The target was the divalent-cation tolerance protein CutA from a Planctomycetaceae bacterium.

Target sequence: MSNSPELVIAITTVDTAERAEELAAELIRRRLAACVQIDGPITSHYVWEGKAERSAEWRLSIKSTEARLEDLQRAAHDQHPYSLPQWIVIRPADASAAYAEWVEQAVRPDPGISP

Starting nanobody (VHH), numbered sequentially: QVQLVESGGGLVQAGDSLRLSCAASGRISSLYAIAWFRQAPGKEREFVAAIRLIGGGTYYADSVRGRFTISKDNAKNTVNLRMNSLKSEDTAIYYCAAQRLRPRKPLGEPGNYDYWGQGTQVTVSS

Predicted starting complex, target first:
Amino acid sequence: MSNSPELVIAITTVDTAERAEELAAELIRRRLAACVQIDGPITSHYVWEGKAERSAEWRLSIKSTEARLEDLQRAAHDQHPYSLPQWIVIRPADASAAYAEWVEQAVRPDPGISP
Amino acid sequence: QVQLVESGGGLVQAGDSLRLSCAASGRISSLYAIAWFRQAPGKEREFVAAIRLIGGGTYYADSVRGRFTISKDNAKNTVNLRMNSLKSEDTAIYYCAAQRLRPRKPLGEPGNYDYWGQGTQVTVSS
């Protein structure tokens, strides 16, 4: 494969479907993500204060670009309900050229939008 | 053990600005977030704003977004709430609260906060 895609996938989770929808819609509105896929409910297992815990969460898979990643991460954290949000960035080894181009175009900053 | 002390409250006119400070002392290295809540007479305590102590990310209630700014001063171990464009509905006792690391726990829920200050009165007259 001759192209290294600029495409990134950011992963985070929230505690309700409603908050997942709100975060996804905001990232799309601000052109920080081309697509946000929401899975849920999922079960998270972890240890807290020495006790095994299990909770329902909703996972967001956020398709964006390396160029937008810093702004994306800042926006997602500013709207995230958790004190310590999950934030993991996956850089795919490959993506189809047409899809990668669509993502890049979808997240280009709109010159008419103010912060 | 952590102690939180609020300051900066007072009586102001609608449209004015005010800055609240929350001074944290004690075992503060265990804290992960500090927040402001407020309670008006006859109402439930409501979330205002929070700041994550690692990374500095902020989170605001919709009613104050764009008007209030939460920030931290690491040198003084304080968290400040700058309140601009104050309205009569902002009148309340403002409480500083602190939370230990709690994965997956919402910043806006008062039950997720381990330490609380005594509160400072903000009164906005029209």
């Amino acid at each position: 494969m001759s192209n290294s895609p600029e495409l990134v996938i950011a992963i985070t989770t929230v505690d309700t479907a409603e908050r997942a929808e709100e975060l996804a819609a905001e990232l799309i509105r601000r052109r920080l993500a081309a697509c946000v896929q929401i899975d849920g409910p999922i079960t998270s297992h972890y240890v807290w204060e020495g006790k095994a815990e299990r909770s329902a969460e909703w996972r967001l898979s956020i398709k964006s670009t390396e160029a937008r990643l810093e702004d994306l991460q800042r926006a997602a954290h500013d709207q995230h309900p958790y004190s310590l949000p999950q934030w993991i960035v996956i850089r795919p080894a490959d993506a189809s050229a047409a899809y990668a181009e669509w993502v890049e175009q979808a997240v280009r900053p709109d010159p008419g939008i103010s912060p | 053990q952590v102690q939180l002390v609020e300051s900066g409250g007072g009586l102001v006119q609608a449209g004015d600005s005010l800055r609240l400070s929350c001074a944290a002392s004690g075992r503060i290295s265990s804290l992960y977030a500090i927040a402001w809540f407020r309670q008006a007479p006859g109402k439930e305590r409501e979330f205002v704003a929070a700041i994550r102590l690692i990374g500095g990310g902020t989170y605001y209630a919709d009613s104050v977004r764009g008007r209030f700014t939460i920030s931290k001063d690491n040198a003084k171990n304080t968290v400040n709430l700058r309140m601009n464009s104050l309205k009569s509905e902002d009148t309340a006792i403002y409480y500083c609260a602190a939370q230990r690391l709690r994965p997956r726990k919402p910043l806006g829920e008062p039950g997720n906060y381990d330490y609380w200050g005594q509160g400072t009165q903000v009164t906005v007259s029209s």

All structures and all gains or losses in binding were computational predictions, and none was checked by experiment.

The first mutant of the starting template combined Y32L in CDR1 with T58K in CDR2. Y32 had only grazed target S83, and T58 lay at the edge of target H77 and D78. Predicted binding was weaker, and the template was kept. The mutant could not be placed reliably on the target, and the marginal original contacts did not explain the loss.

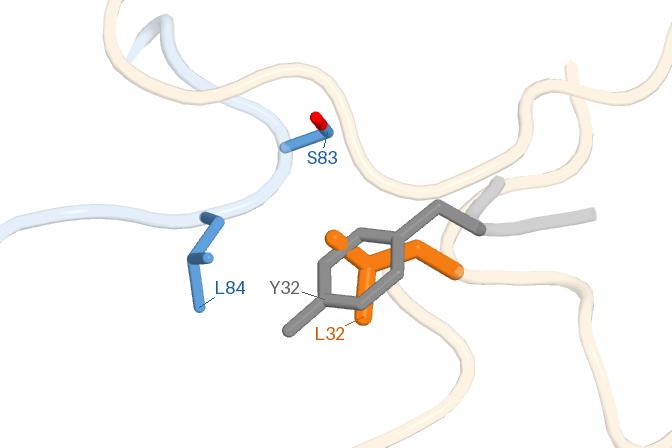
Y32L near target S83 and L84, with the old side chain in gray, the new one in orange and target residues in blue. The close-ups each come from a single predicted structure, whose polar contacts are dashed; the discussion ignores those that don't recur across predictions.

G57F in CDR2 was paired with L107R in CDR3. G57 had little contact beyond brushing target D78, whereas L107 rested against target P81, Y82 and S83 and formed a main-chain hydrogen bond with P81. The pair was predicted to be damaging and was dropped. No dependable binding geometry emerged. Either the added aromatic bulk or the replacement of a packed leucine by a charged residue could have been responsible.

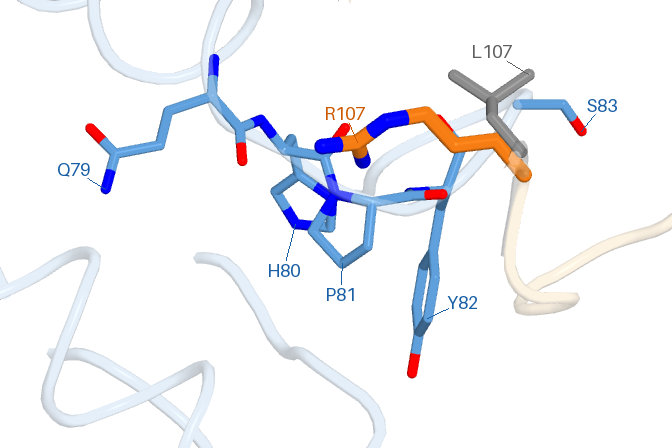
L107R, overlaid on the template's pose, with target Q79, H80, P81, Y82 and S83.

A33Q enlarged a CDR1 residue that scarcely reached target S83, and the accompanying L101V shortened a CDR3 side chain lying against target W48 and L84. This mutant was predicted to bind worse. Its orientation was uncertain, but the shorter valine may have fallen short of the hydrophobic surface, or the glutamine may have crowded the neighboring loops.

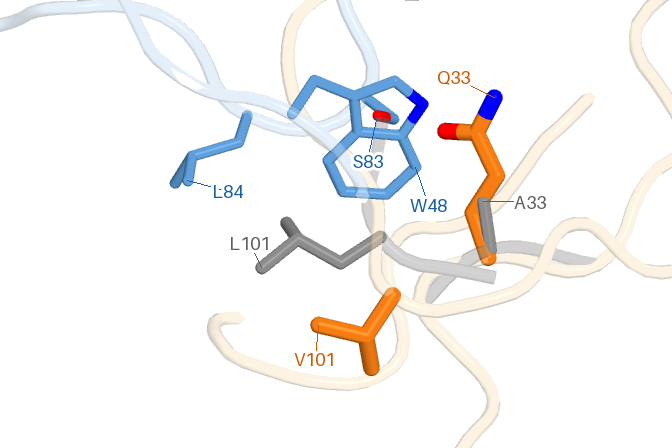
L101V and A33Q, overlaid on the template's pose, with target W48, S83 and L84.

G57T was tested with K105D, which reversed a charge in CDR3. Both original residues made only glancing contacts, G57 with target D78 and K105 with target P81, Y82 and S83. The mutations were predicted to destabilize the complex, and no reliable model of it was obtained. Aspartate might have been poorly suited to a target surface already bearing several acidic residues, although its effect could not be separated from that of the threonine.

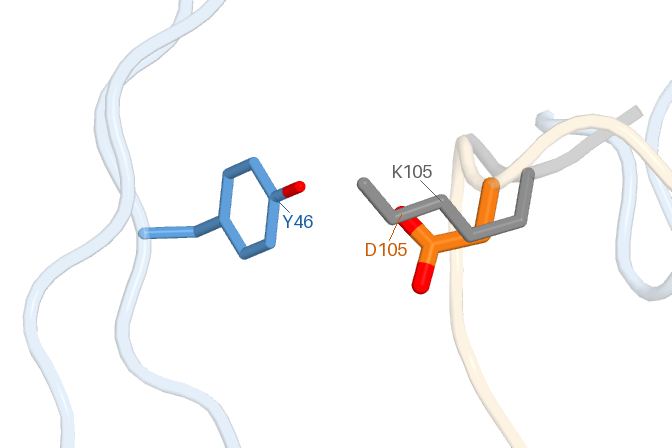
K105D shown with target Y46.

The next mutant carried I34M and L107R. I34, in CDR1, had no persistent contact with the target, while L107 covered target P81 through S83. Binding was predicted to be weaker, and the binding mode was unresolved. The substitution at 107 was the more direct change to the interface, but methionine at 34 could also have disturbed the support beneath the loops.

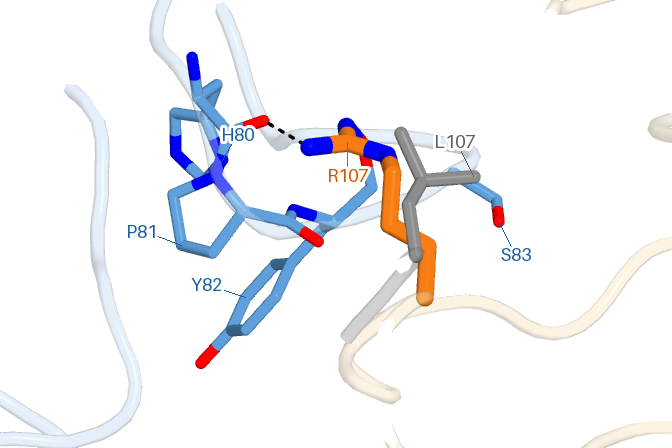
L107R beside target H80, P81, Y82 and S83.

Y32N and P103S introduced small polar residues in place of a tyrosine at the fringe of target S83 and a CDR3 proline lying against target W48. Together they were predicted to be damaging. The model did not settle on a trustworthy arrangement. Serine would offer the tryptophan less nonpolar surface and leave the loop more flexible, which might account for part of the effect.

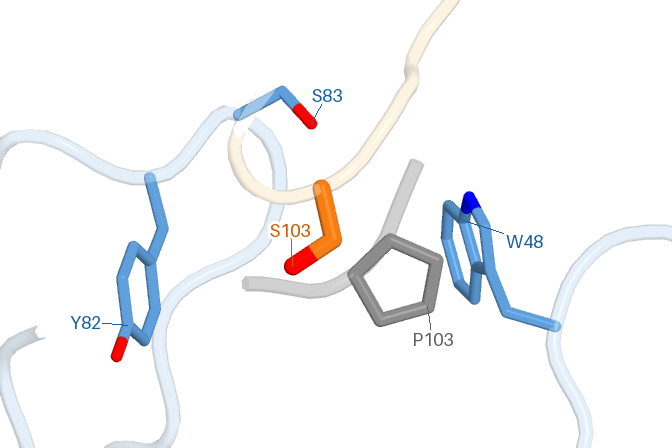
P103S with target W48, Y82 and S83.

Y59L was made alone, at a CDR2 position where the tyrosine lay across target Q79, H80 and P81. The mutant was predicted to bind worse, so Y59 stayed. Although leucine's contacts could not be assigned with confidence, the result suggested that hydrophobicity was not sufficient here. A broad, flat ring probably covered this stretch better than a branched side chain could.

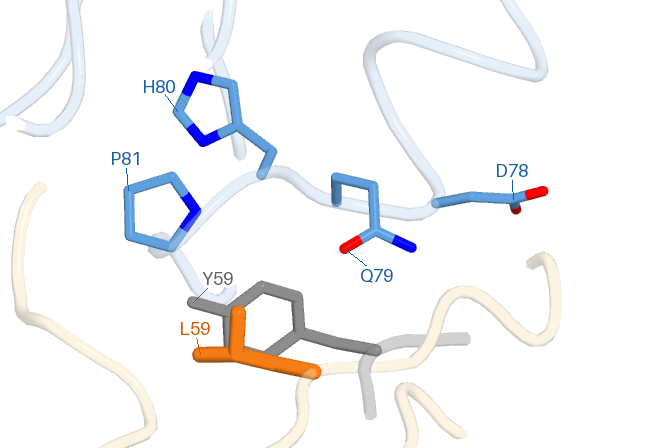
Y59L alongside target D78, Q79, H80 and P81.

Y32R was combined with P106E. Y32 made little contact with target S83, and P106, in CDR3, sat against target D15. Predicted binding was again weaker, with no well-defined complex. A glutamate near that aspartate could have been repelled, though the arginine at 32 may also have contributed.

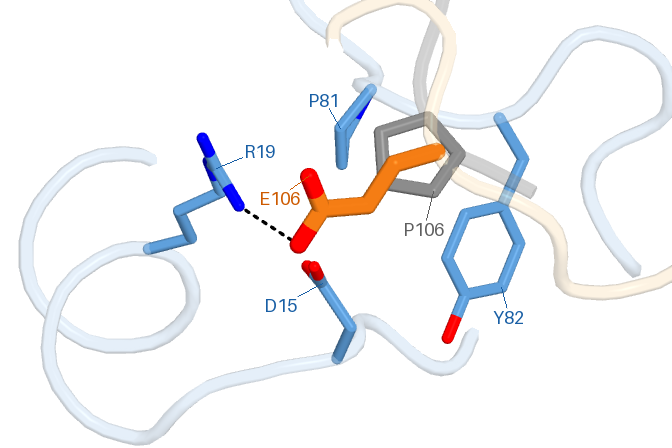
P106E with target D15, R19, P81 and Y82.

The single mutation P106L replaced the same proline next to target D15 with a larger aliphatic residue. It was predicted to be advantageous, and this mutant became the template. L106 nestled against target P81 and Y82 instead of D15. Elsewhere, binder R52 lost its side-chain packing against target S83. The proline and tyrosine rings likely gave leucine a nonpolar surface to bury, which would explain the gain.

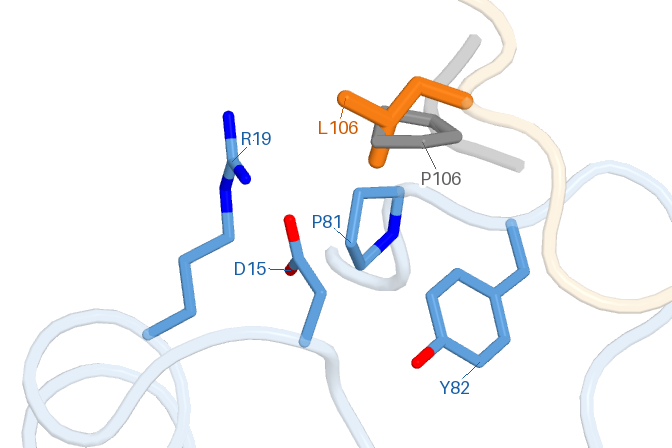
P106L with target D15, R19, P81 and Y82.

L101M and L106K then altered two CDR3 leucines of the new template, the first in contact with target L84 and the second with target P81 and Y82. The mutant was predicted to bind worse and was set aside. It could not be positioned with confidence. Lysine may have been a poor substitute on the nonpolar patch, but the more flexible methionine was not tested separately.

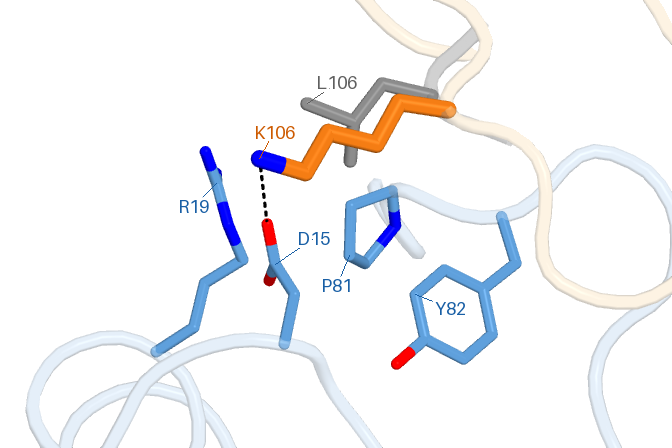
L106K with target D15, R19, P81 and Y82.

R100Y and R102V removed two positive charges from CDR3. R100 had formed a salt bridge with target E49, while R102 leaned on target W48 and hydrogen-bonded to target S83 through its backbone. The combination was predicted to destabilize the complex. V102 preserved both interactions of its predecessor, whereas Y100 found no lasting partner. Loss of the salt bridge was therefore the most apparent explanation, though it was not isolated.

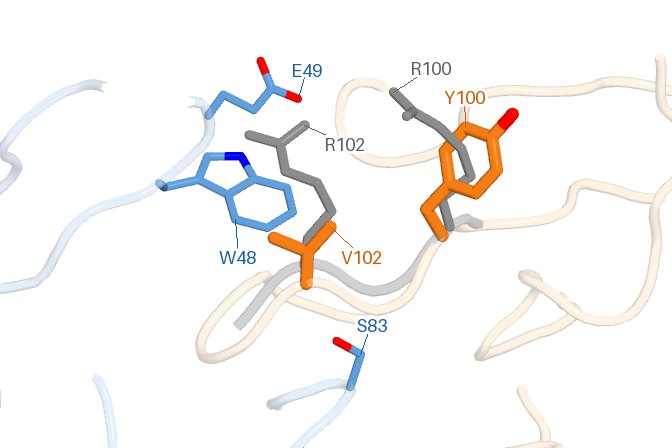
R102V and R100Y with target W48, E49 and S83.

L31N changed a CDR1 residue with no regular target contact, and L106P restored proline where leucine had lain against target P81 and Y82. Predicted binding was stronger, and both mutations were carried forward. N31 made no steady contact either, and P106 only skimmed target D15, P81 and Y82.

The surrounding interface shifted, however. The backbone of binder T58 gained a hydrogen bond to target D78, and binder Q99 and L101 settled against target S83. Binder Y32 withdrew from target S83 and L84, and L101 also left L84. Because this template differed from the starting nanobody only by L31N, the asparagine appeared to act indirectly, perhaps by changing how the loops sat.

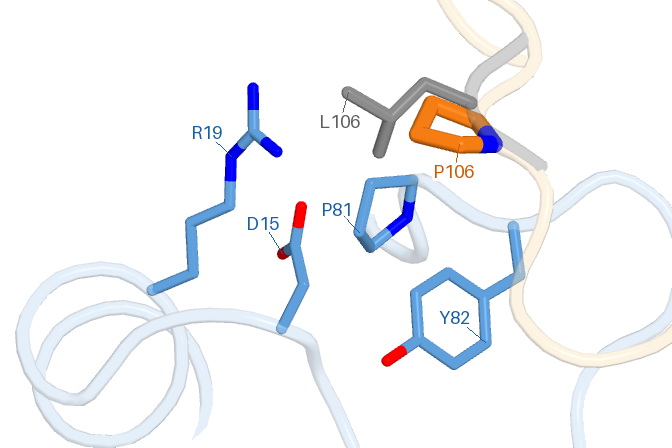
L106P with target D15, R19, P81 and Y82.

P106K and L107R placed adjacent positive charges in CDR3. In the template, P106 was only loosely associated with target D15, P81 and Y82, while L107 contacted target Y82 and S83 and shared a main-chain hydrogen bond with P81. The mutant was predicted to bind worse and was not retained.

K106 lay against target D15 and P81 and formed a salt bridge with D15. R107 kept the main-chain bond and added hydrogen bonds to the backbone of target H80 and Y82, but binder R52 lost its bonds to the backbone of target H77, H80 and Y82. The two arginines seemed to compete for the same carbonyl groups, so the new polar contacts may have come at the expense of better ones.

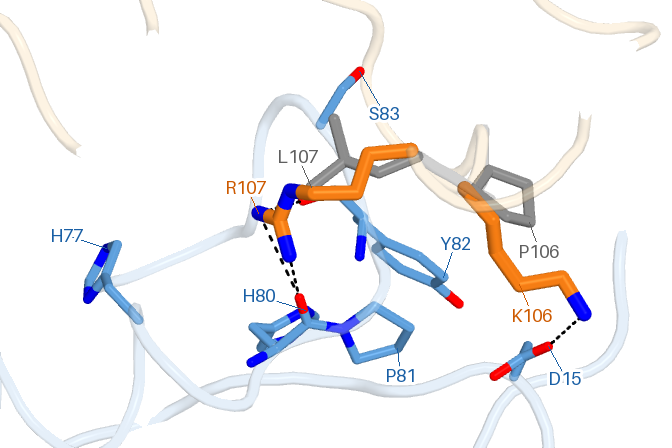
L107R and P106K with target D15, H77, H80, P81, Y82 and S83.

L107R was also paired with I54G, which removed a CDR2 side chain that did not consistently reach the target. L107 again started out against target Y82 and S83, with its backbone bonded to P81. These mutations were predicted to be damaging. G54 stayed clear of the target, and R107 retained the leucine's contacts while hydrogen-bonding to the backbone of target H77 and H80. Binder R52 once more lost its bonds to target H77, H80 and Y82. Seeing this with a different partner mutation supported the inference that R107 displaced R52.

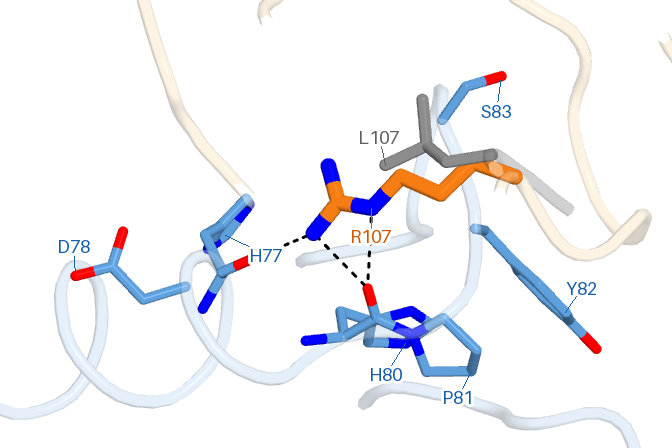
L107R with target H77, D78, H80, P81, Y82 and S83.

K105R was introduced together with P106L. In this template K105 hydrogen-bonded through its backbone to target S83, and P106 made only faint contact with target D15, P81 and Y82. Predicted binding was much stronger, and the mutant became the template. R105 kept a main-chain bond to S83, and L106 again fitted against target P81 and Y82. The leucine probably helped as it had on its own, and arginine may have added reach toward nearby acidic and aromatic target residues. Their individual shares of this large gain were not determined.

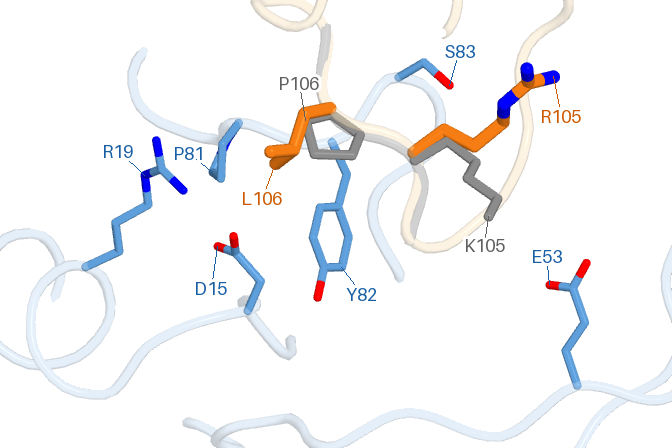
K105R and P106L with target D15, R19, E53, P81, Y82 and S83.

G57S and R102E followed. G57 was barely within reach of target D78, and R102 lay against target W48 with its backbone bonded to target S83. The pair was predicted to stabilize the complex, and both were adopted. S57 came to rest on target H77. E102 gave up the W48 contact but kept the bond to S83 and added a main-chain bond to target L84, while the backbone of binder R100 also engaged S83. The benefit may have come from closer backbone pairing, from the small serine filling a gap, or from both.

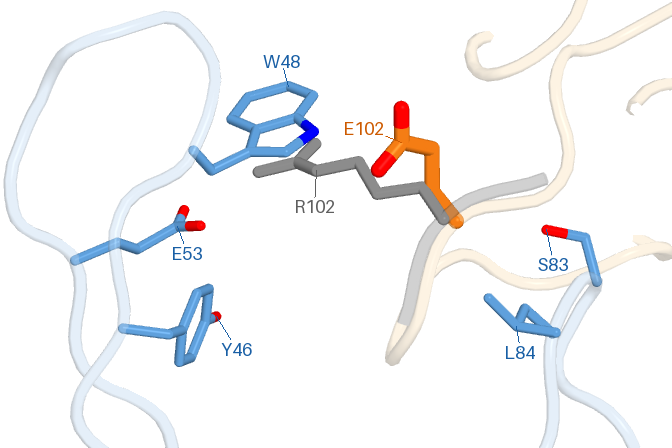
R102E with target Y46, W48, E53, S83 and L84.

R104N and L106I both altered CDR3. R104 had stretched along target Y46, E57 and Y82 and formed a salt bridge with E57, and L106 lay on target P81 and Y82. This mutant was predicted to bind far worse, and the template was kept.

N104 still touched target Y46 and hydrogen-bonded to target S55 and E57, but the salt bridge and the Y82 contact were gone. I106 retained the leucine's partners and also reached target D15, while binder E102 gained contact with target W48. The short, neutral asparagine was the likelier cause of the large loss, although the different branching of isoleucine could not be excluded.

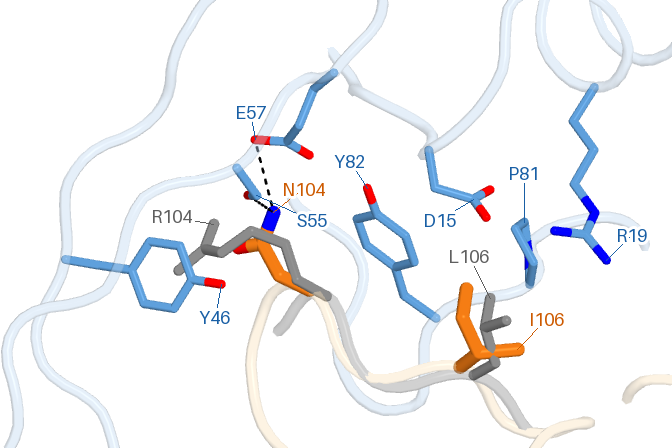
R104N and L106I with target D15, R19, Y46, S55, E57, P81 and Y82.

The best design overall carried L31N, G57S, R102E, K105R and P106L. Its modelled interface was well defined, and it was predicted to bind far better than the starting nanobody.

Final sequence: QVQLVESGGGLVQAGDSLRLSCAASGRISSNYAIAWFRQAPGKEREFVAAIRLIGGSTYYADSVRGRFTISKDNAKNTVNLRMNSLKSEDTAIYYCAAQRLEPRRLLGEPGNYDYWGQGTQVTVSS

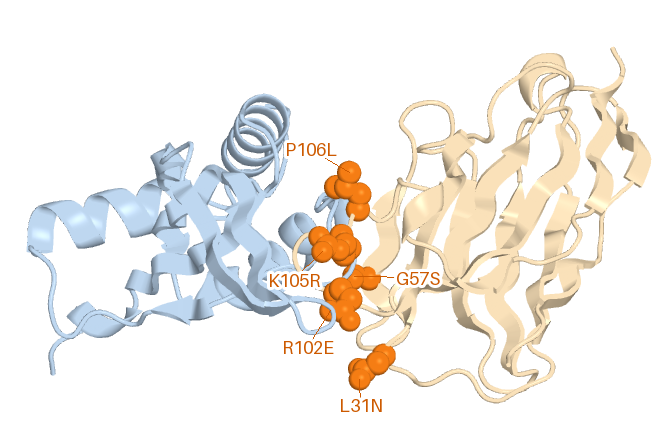
The final complex, with the target in pale blue, the binder in pale orange and side chains that differ from the start as orange spheres.

Overall, the predictions favored a binder that gripped target H77 through P85, using hydrogen bonds to its backbone and nonpolar contact with its rings. In CDR2, this meant an arginine at 52 bonding to the backbone of target H77, H80, Y82 and S83, an aromatic ring at 59 over target Q79 through P81, and a small residue at 57. In CDR3, the backbone at 100, 102 and 105 engaged target S83, and leucines at 106 and 107 covered target P81 and Y82. Position 102 did not need a positive charge, and asparagine at 31 appeared useful without contacting the target.

Long basic side chains suited the neighboring strands, where binder R104 paired with target E57 beside Y46 and, in the final model, binder R105 paired with target E53 while lying on W48. The predictions argued against replacing Y59 with leucine and, less directly because these mutations came in pairs, against shortening R104, acidic residues at 105 or 106, lysine at 106, and an arginine at 107 that could compete with R52.